Target, a gamma-2-syntrophin-like protein from Euteleostomi: MCSWQGEMLCFTVDFALGFTCFDSKTKNVLWRFKFSQLKGSSDDGKTRVKLLFQNLDTKQIETKELEFQDLTVVLHCIHSFIAAKVASVDPVFIDSQSIARKHTYSH

Starting design, a 77-residue minibinder: KDEIVERFLEKLRKIARKFSGRETKPYVLAILQLFRLEFLEAIETSENAEEIFEEFIEEAKGFLRFFISFLKRYKKQ

Co-folded model of the target and the binder:
């Protein structure tokens, strides 16, 4: 999960929950959409991102605009989290039993 | 169980081919490995692995659309 804290709003990206925006004080969820509901996005390359989510019930597009201090920081945070998680796991076909036996043998 | 995992991996390989470019391939592969790990964990606690399969595939594609779009803009800087 990657999280960005603002004065009024928090925005999170989580593999289980999708995109979530909640009030920073009350922690009430203001909106939440799954990744699959994202139908479009745009940004100004600096601070603003516009996300177009499809409502599953109405099929209508809901537009959410977010403002960050710097979009590159958001991208770097996601990069770092992904790289760290994958670095702890072999990126090829892994036999977990095979890997466990190698570590055990080091004695 | 092992069959559904293998089918999931094949689906992920197809997605990787679709979304990967020369500069984006390492990131696409890393992201798909995370969704693979999340899928494996989810099916351990669920009786409806086929529903989870389709949900995770669509979520992986959605996340890739979001991330790769921004990555390409950032890398060109």
């Amino acid at each position: 999960m990657c999280s960005w804290q603002g004065e009024m709003l928090c925005f999170t990206v989580d593999f289980a929950l999708g995109f979530t925006c909640f009030d920073s004080k009350t922690k009430n969820v203001l909106w939440r959409f799954k990744f699959s509901q994202l139908k479009g996005s745009s940004d100004d390359g600096k601070t603003r991102v516009k996300l177009l989510f499809q409502n599953l019930d109405t099929k209508q597009i809901e537009t959410k605009e977010l403002e960050f201090q710097d979009l590159t920081v958001v991208l770097h945070c996601i990069h770092s989290f992904i790289a760290a998680k994958v670095a702890s796991v072999d990126p090829v076909f892994i036999d977990s039993q095979s890997i466990a036996r190698k570590h055990t043998y080091s004695h | 169980k092992d069959e559904i995992v293998e089918r999931f991996l094949e689906k992920l390989r197809k997605i990787a081919r679709k979304f990967s470019g020369r500069e984006t391939k390492p990131y696409v592969l890393a992201i798909l490995q995370l969704f693979r790990l999340e899928f494996l964990e989810a099916i351990e606690t669920s009786e409806n692995a086929e529903e989870i399969f389709e949900e995770f595939i669509e979520e992986a594609k959605g996340f890739l659309r979001f991330f790769i779009s921004f990555l390409k803009r950032y890398k060109k800087q």

The site was largely nonpolar, lined by target F15, F19, F35, L75, I78, I82 and V86, with S36 and D43 offering polar contacts. The starting binder met it through helices 2 and 3. All structures and binding effects described here were computed predictions, not measurements. Each step made substitutions in the working design, the best so far, and was compared with it.

## Step 1

The first substitutions were L34->I/E38->M/F63->M/F70->I. Binder L34 had packed against target F15 and K85, E38 had grazed F15, F63 had touched V13, F15 and F35, and F70 had met V49 and L75.

The modelled interface improved greatly, and this became the working design. In a shifted pose, I34 kept its partners, M38 covered target F15 and A16, M63 met F15, F35 and I82, and I70 met L75 and I78. Removing a charge beside F15 and replacing rigid rings with aliphatic chains probably eased packing, though no substitution was isolated.

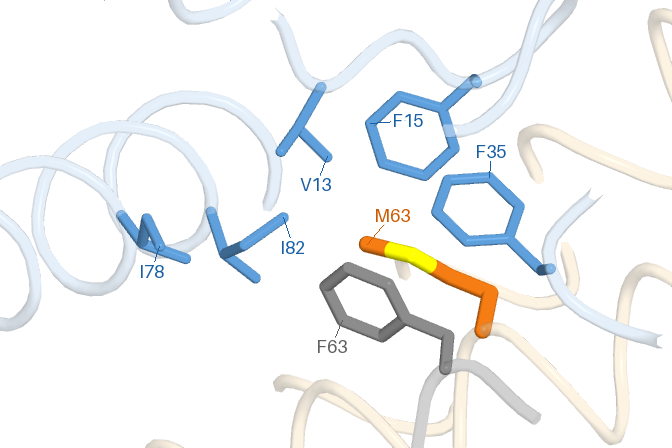
F63->M with target V13, F15, F35, I78 and I82; close-ups show the old side chain gray, the new one orange and target residues blue. The close-ups each come from a single predicted structure, whose polar contacts are dashed; the discussion ignores those that don't recur across predictions.

## Step 2

Y27->Q/E59->D/A60->T followed. Binder Y27 had hydrogen-bonded to target H79 and packed on I82, A83 and V86. E59 had lain against target K34 and F35, bonding to the F35 and S36 backbone and the S36 side chain. A60 had no steady contact.

The score was essentially unchanged, and the working design stayed. Q27 retained only target V86, T60 made no lasting contact, and the shorter D59 still bonded to S36, which may have been enough to hold that edge.

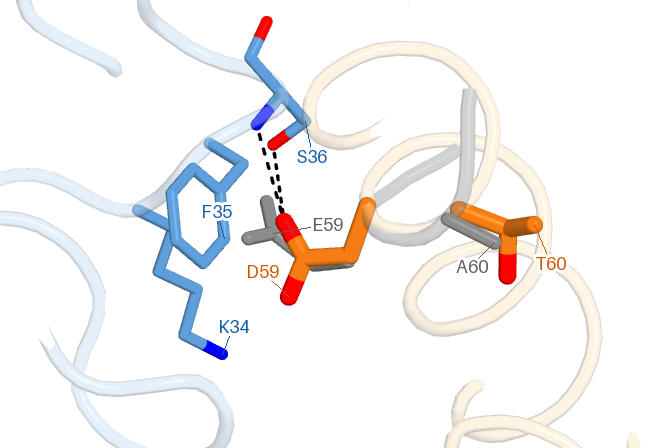
E59->D and A60->T with target K34, F35 and S36.

## Step 3

In I31->L/R65->Y, the outgoing isoleucine had touched target F15 and I82, while the arginine had no regular partner.

The modelled interface neither improved nor deteriorated appreciably, so neither substitution was kept. Binder L31 reproduced the isoleucine's contacts, as might be expected of an isomer, and Y65 reached target L38 without evident benefit.

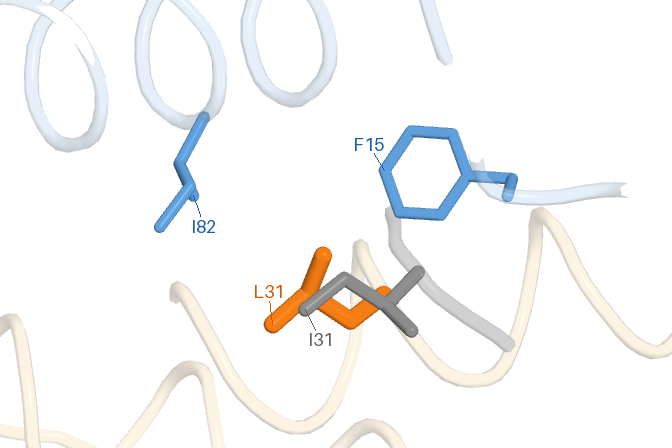
I31->L with target F15 and I82.

## Step 4

Y27->S/M38->T/E59->G/I70->F altered binder Y27, beside target H79 and V86; M38, on F15 and A16; E59, bonded to F35 and S36; and I70, on L75 and I78.

This variant was far inferior by the score. The pose moved, S27 and G59 only brushed the target, T38 lost steady contact, and F70 returned to target V49 and L75. Shortening several contacting side chains probably sacrificed both packing and hydrogen bonds.

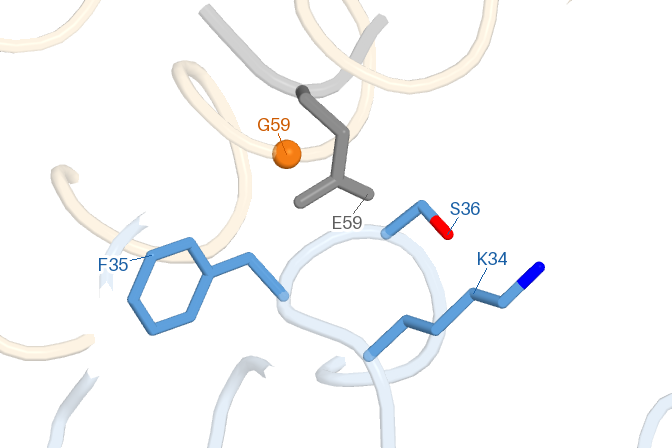
E59->G with target K34, F35 and S36.

## Step 5

Next came L29->E/F35->Y/Y74->L. Binder L29 had rested on target P91 and I94, binder F35 on target F15 and F35, and Y74 on H76 and H79, with a hydrogen bond to H76.

The result was superior by the score and became the working design. L74 packed against target L75, H76 and H79, Y35 kept F15, and E29 lay near the like-charged D95. Leucine may have fitted that target helix better, but the contacts, several of which were lost, did not clearly explain the gain.

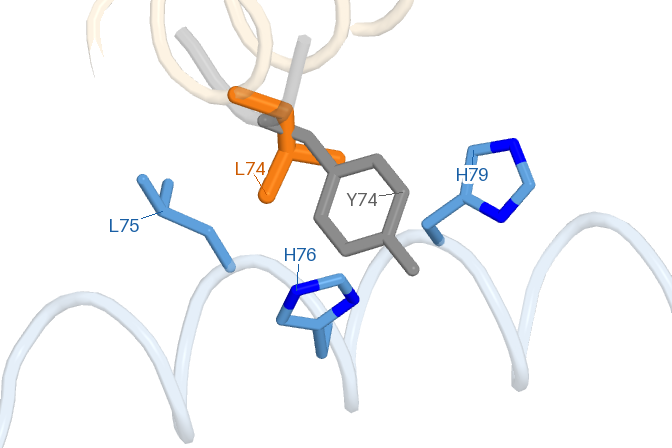
Y74->L with target L75, H76 and H79.

## Step 6

R13->Q/E58->D/F66->I/R73->N was then tested. Binder R13 had bonded to the target I94 backbone, E58 had skimmed S36, and F66 had packed among F19, F35 and I78. R73 had touched target L75, hydrogen-bonded to S41 and formed a salt bridge with D43.

The modelled interface deteriorated severely, and the binder could not be placed reliably. Losing a central aromatic ring and the long reach of the arginines was a plausible cause.

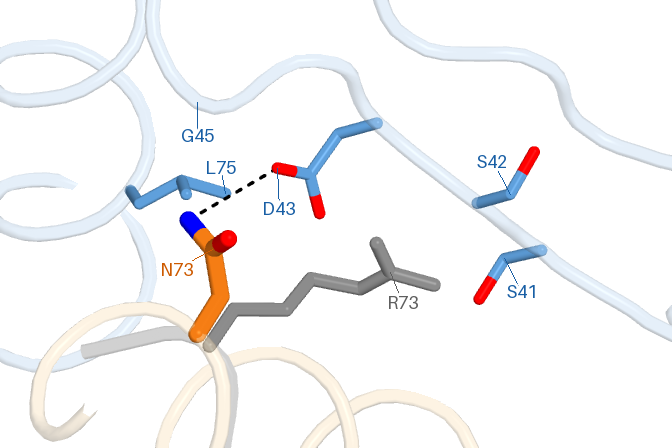
R73->N with target S41, S42, D43, G45 and L75.

## Step 7

L9->Y/K25->F/G62->Y introduced aromatic rings. Binder L9 had touched target I94, K25 had no persistent partner, and G62 had sat lightly against F35 and S36.

By the score the variant was much inferior, with no trustworthy binding mode. A tyrosine may have been too bulky where glycine had allowed close approach, although the other substitutions could have contributed.

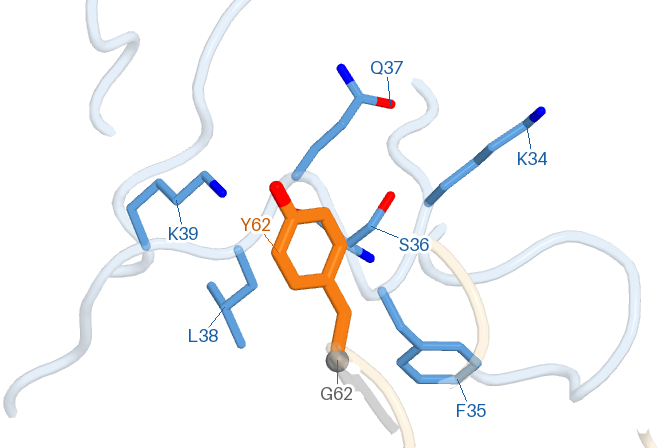
G62->Y laid onto the earlier design's pose, with target K34, F35, S36, Q37, L38 and K39.

## Step 8

The substitutions were L9->F/R13->Q/E29->D/M63->N. Binder L9 and R13 had engaged target I94, E29 had been near D95, and M63 had packed on F15, F35 and I82.

A large deterioration of the modelled interface followed, with a displaced pose. F9, Q13 and D29 had no steady contacts, and N63 kept target F15 and F35 but lost I82. A short polar amide probably suited this hydrophobic patch poorly.

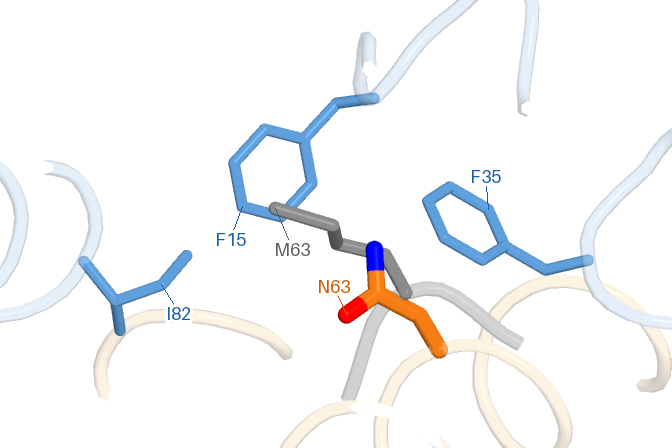
M63->N with target F15, F35 and I82.

## Step 9

Y27->F/I34->Y changed helix 2, where binder Y27 had met target A83 and V86, and I34 had met F15, K85 and V89.

The pair proved far inferior by the score. Y34 kept the same partners, but F27 merely grazed target H79, and binder Y35 lost target F15. The larger ring at 34 may have disturbed neighbouring packing, though the missing hydroxyl at 27 could also have mattered.

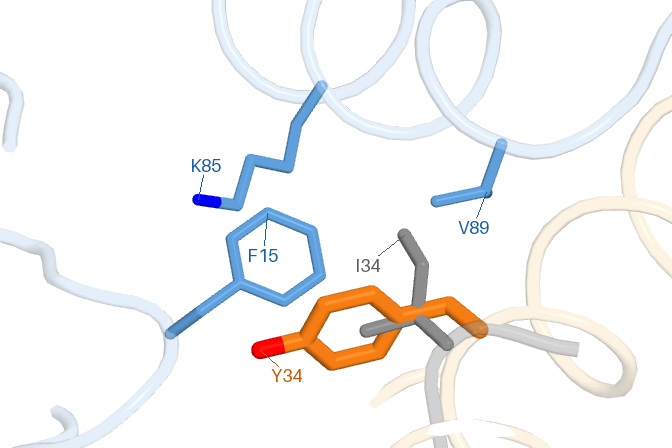
I34->Y with target F15, K85 and V89.

## Step 10

Before A30->E/R65->V/Q77->H, binder A30 had touched target V86, R65 had lain near the like-charged K39, and Q77 had hydrogen-bonded to T72.

The modelled interface deteriorated markedly. The pose shifted, E30 sat against target V86, V65 had no stable partner, and H77 lost the bond to T72. That loss and a carboxylate against a nonpolar surface probably outweighed any relief of charge repulsion.

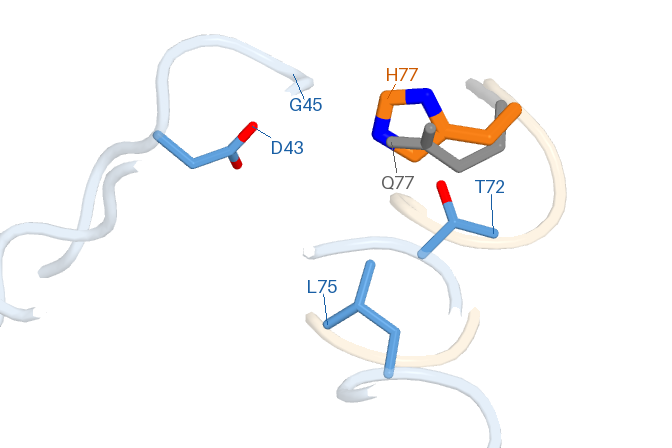
Q77->H with target D43, G45, T72 and L75.

## Step 11

L32->M/F66->G replaced binder L32, in marginal contact with target I94, and F66, seated among F19, F35 and I78.

The design was greatly inferior by the score, and no dependable complex was predicted. Glycine at 66 was the likelier cause, since it would leave a hydrophobic cavity and weaken the helix.

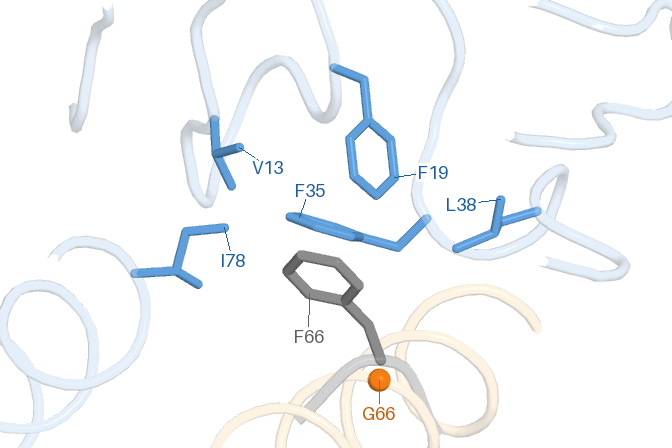
F66->G laid onto the earlier design's pose, with target V13, F19, F35, L38 and I78.

## Step 12

L32->A/L71->F concerned binder leucines that had only skimmed target I94 and H79, respectively.

Here the modelled interface deteriorated, and the variant was dropped. A32 had no steady contact and F71 still only skimmed target H79. These small differences did not explain the outcome; packing within the binder may have suffered.

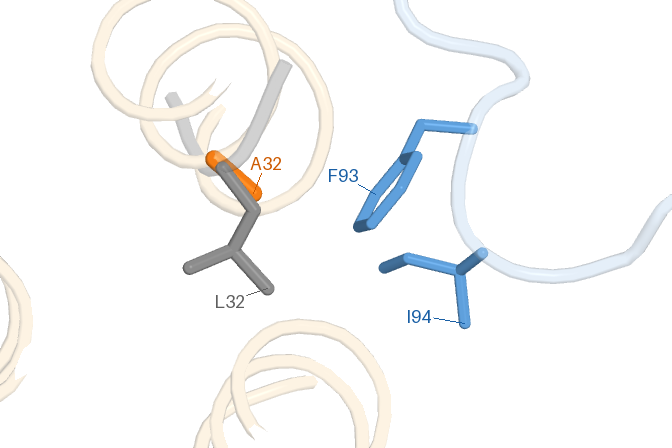
L32->A with target F93 and I94.

## Step 13

E29->V/A30->V/I34->M/E59->K came next. Binder E29 had neighboured target D95, A30 had touched V86, I34 had packed on F15, K85 and V89, and E59 had bonded to F35 and S36.

The variant was inferior by a wide margin in the score and lacked a credible pose. Lysine cannot accept hydrogen bonds from backbone amides as glutamate can, and it may have repelled target K34. Valine at 30 may also have crowded target V86.

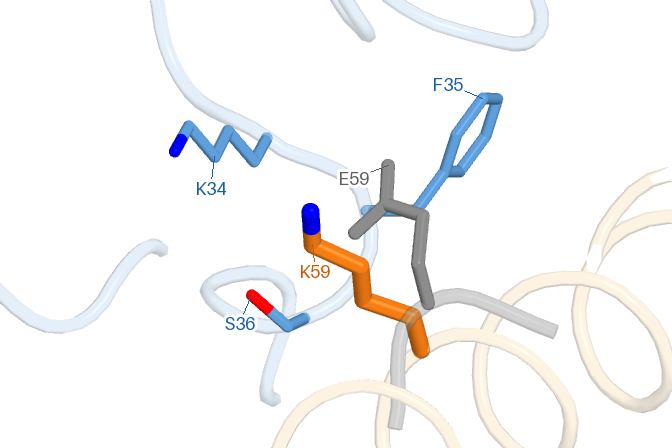
E59->K with target K34, F35 and S36.

## Step 14

In P26->R/A30->G, the proline had made no lasting contact and the alanine had rested on target V86.

The modelled interface improved, and both substitutions entered the working design. R26 brushed target V86, G30 lay lightly against V86 and V89, and binder M38 gained packing on F15 and A16. Glycine may have let helix 2 settle closer, or removing proline may have relaxed its backbone; their effects were not separated.

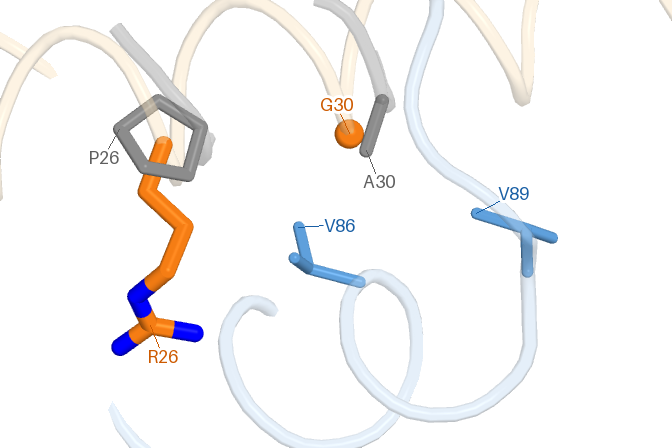
A30->G and P26->R with target V86 and V89.

## Step 15

For L9->R/Y35->R/I70->F, binder L9 had lacked a steady partner, Y35 had packed on target F15, and I70 on I78.

The score marked this design as far inferior. R9 found no partner, R35 bonded to the target F15 backbone in place of packing, and F70 touched L75 and I78. Binder M38 lost target F15, and R13 and R73 lost their backbone bonds. A charge beside F15 or extra bulk at 70 may have unsettled the fit.

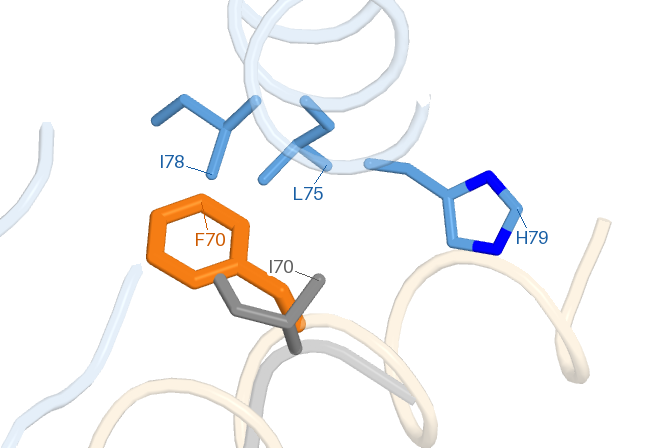
I70->F with target L75, I78 and H79.

## Step 16

I31->M/I70->N/R73->N altered binder I31, on target I82; I70, on I78; and R73, engaged with S41, D43 and L75.

The modelled interface deteriorated sharply and the pose changed. M31 packed on target F15 and I82, but N70 only grazed L75, I78 and H79, and N73 kept just a hydrogen bond to D43. Weaker hydrophobic packing and loss of the salt bridge were the likely costs.

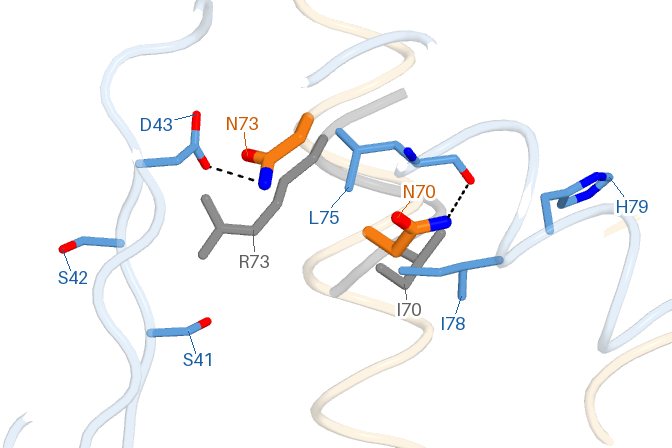
R73->N and I70->N with target S41, S42, D43, L75, I78 and H79.

## Final design and site preferences

The best design, from step 14, carried the substitutions of steps 1, 5 and 14. It was far superior to the start by the score, with a confidently predicted interface.

Final sequence: KDEIVERFLEKLRKIARKFSGRETKRYVEGILQIYRLMFLEAIETSENAEEIFEEFIEEAKGMLRFFISILKRLKKQ

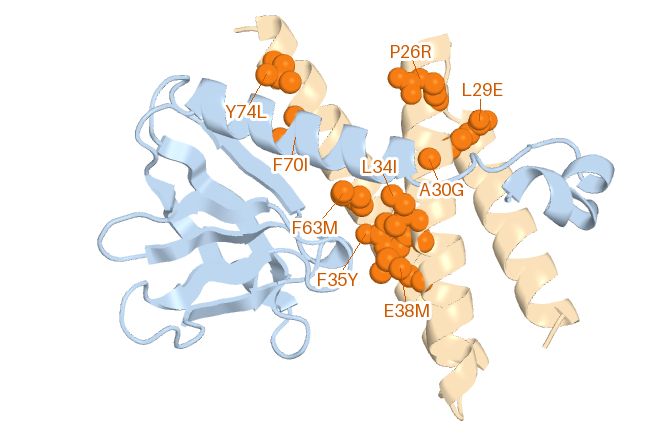
The whole final complex, with the target pale blue, the binder pale orange and side chains that differ from the start as orange spheres.

Because substitutions came in groups, preferences at single positions were inferences. The predictions favored a hydrophobic centre, with binder F66 among target F19, F35, L38 and I78, M63 on F15, F35 and I82, and I34, Y35 and M38 around F15. Aliphatic side chains suited binder positions 70 and 74, against target I78 and the L75/H76/H79 patch. Isoleucine or leucine served at binder 31, and a very small residue at 30, facing target V86.

At the rim, the predictions favored an acid at binder 59 for target S36, arginine at 73 for S41 and D43, arginine at 13 for the I94 backbone, and glutamine at 77 for T72. They disfavored designs that shrank binder F66, put asparagine at 63 or 70, added bulk at 34, 62 or 70, enlarged residue 30, or removed the charge at 59 or 73.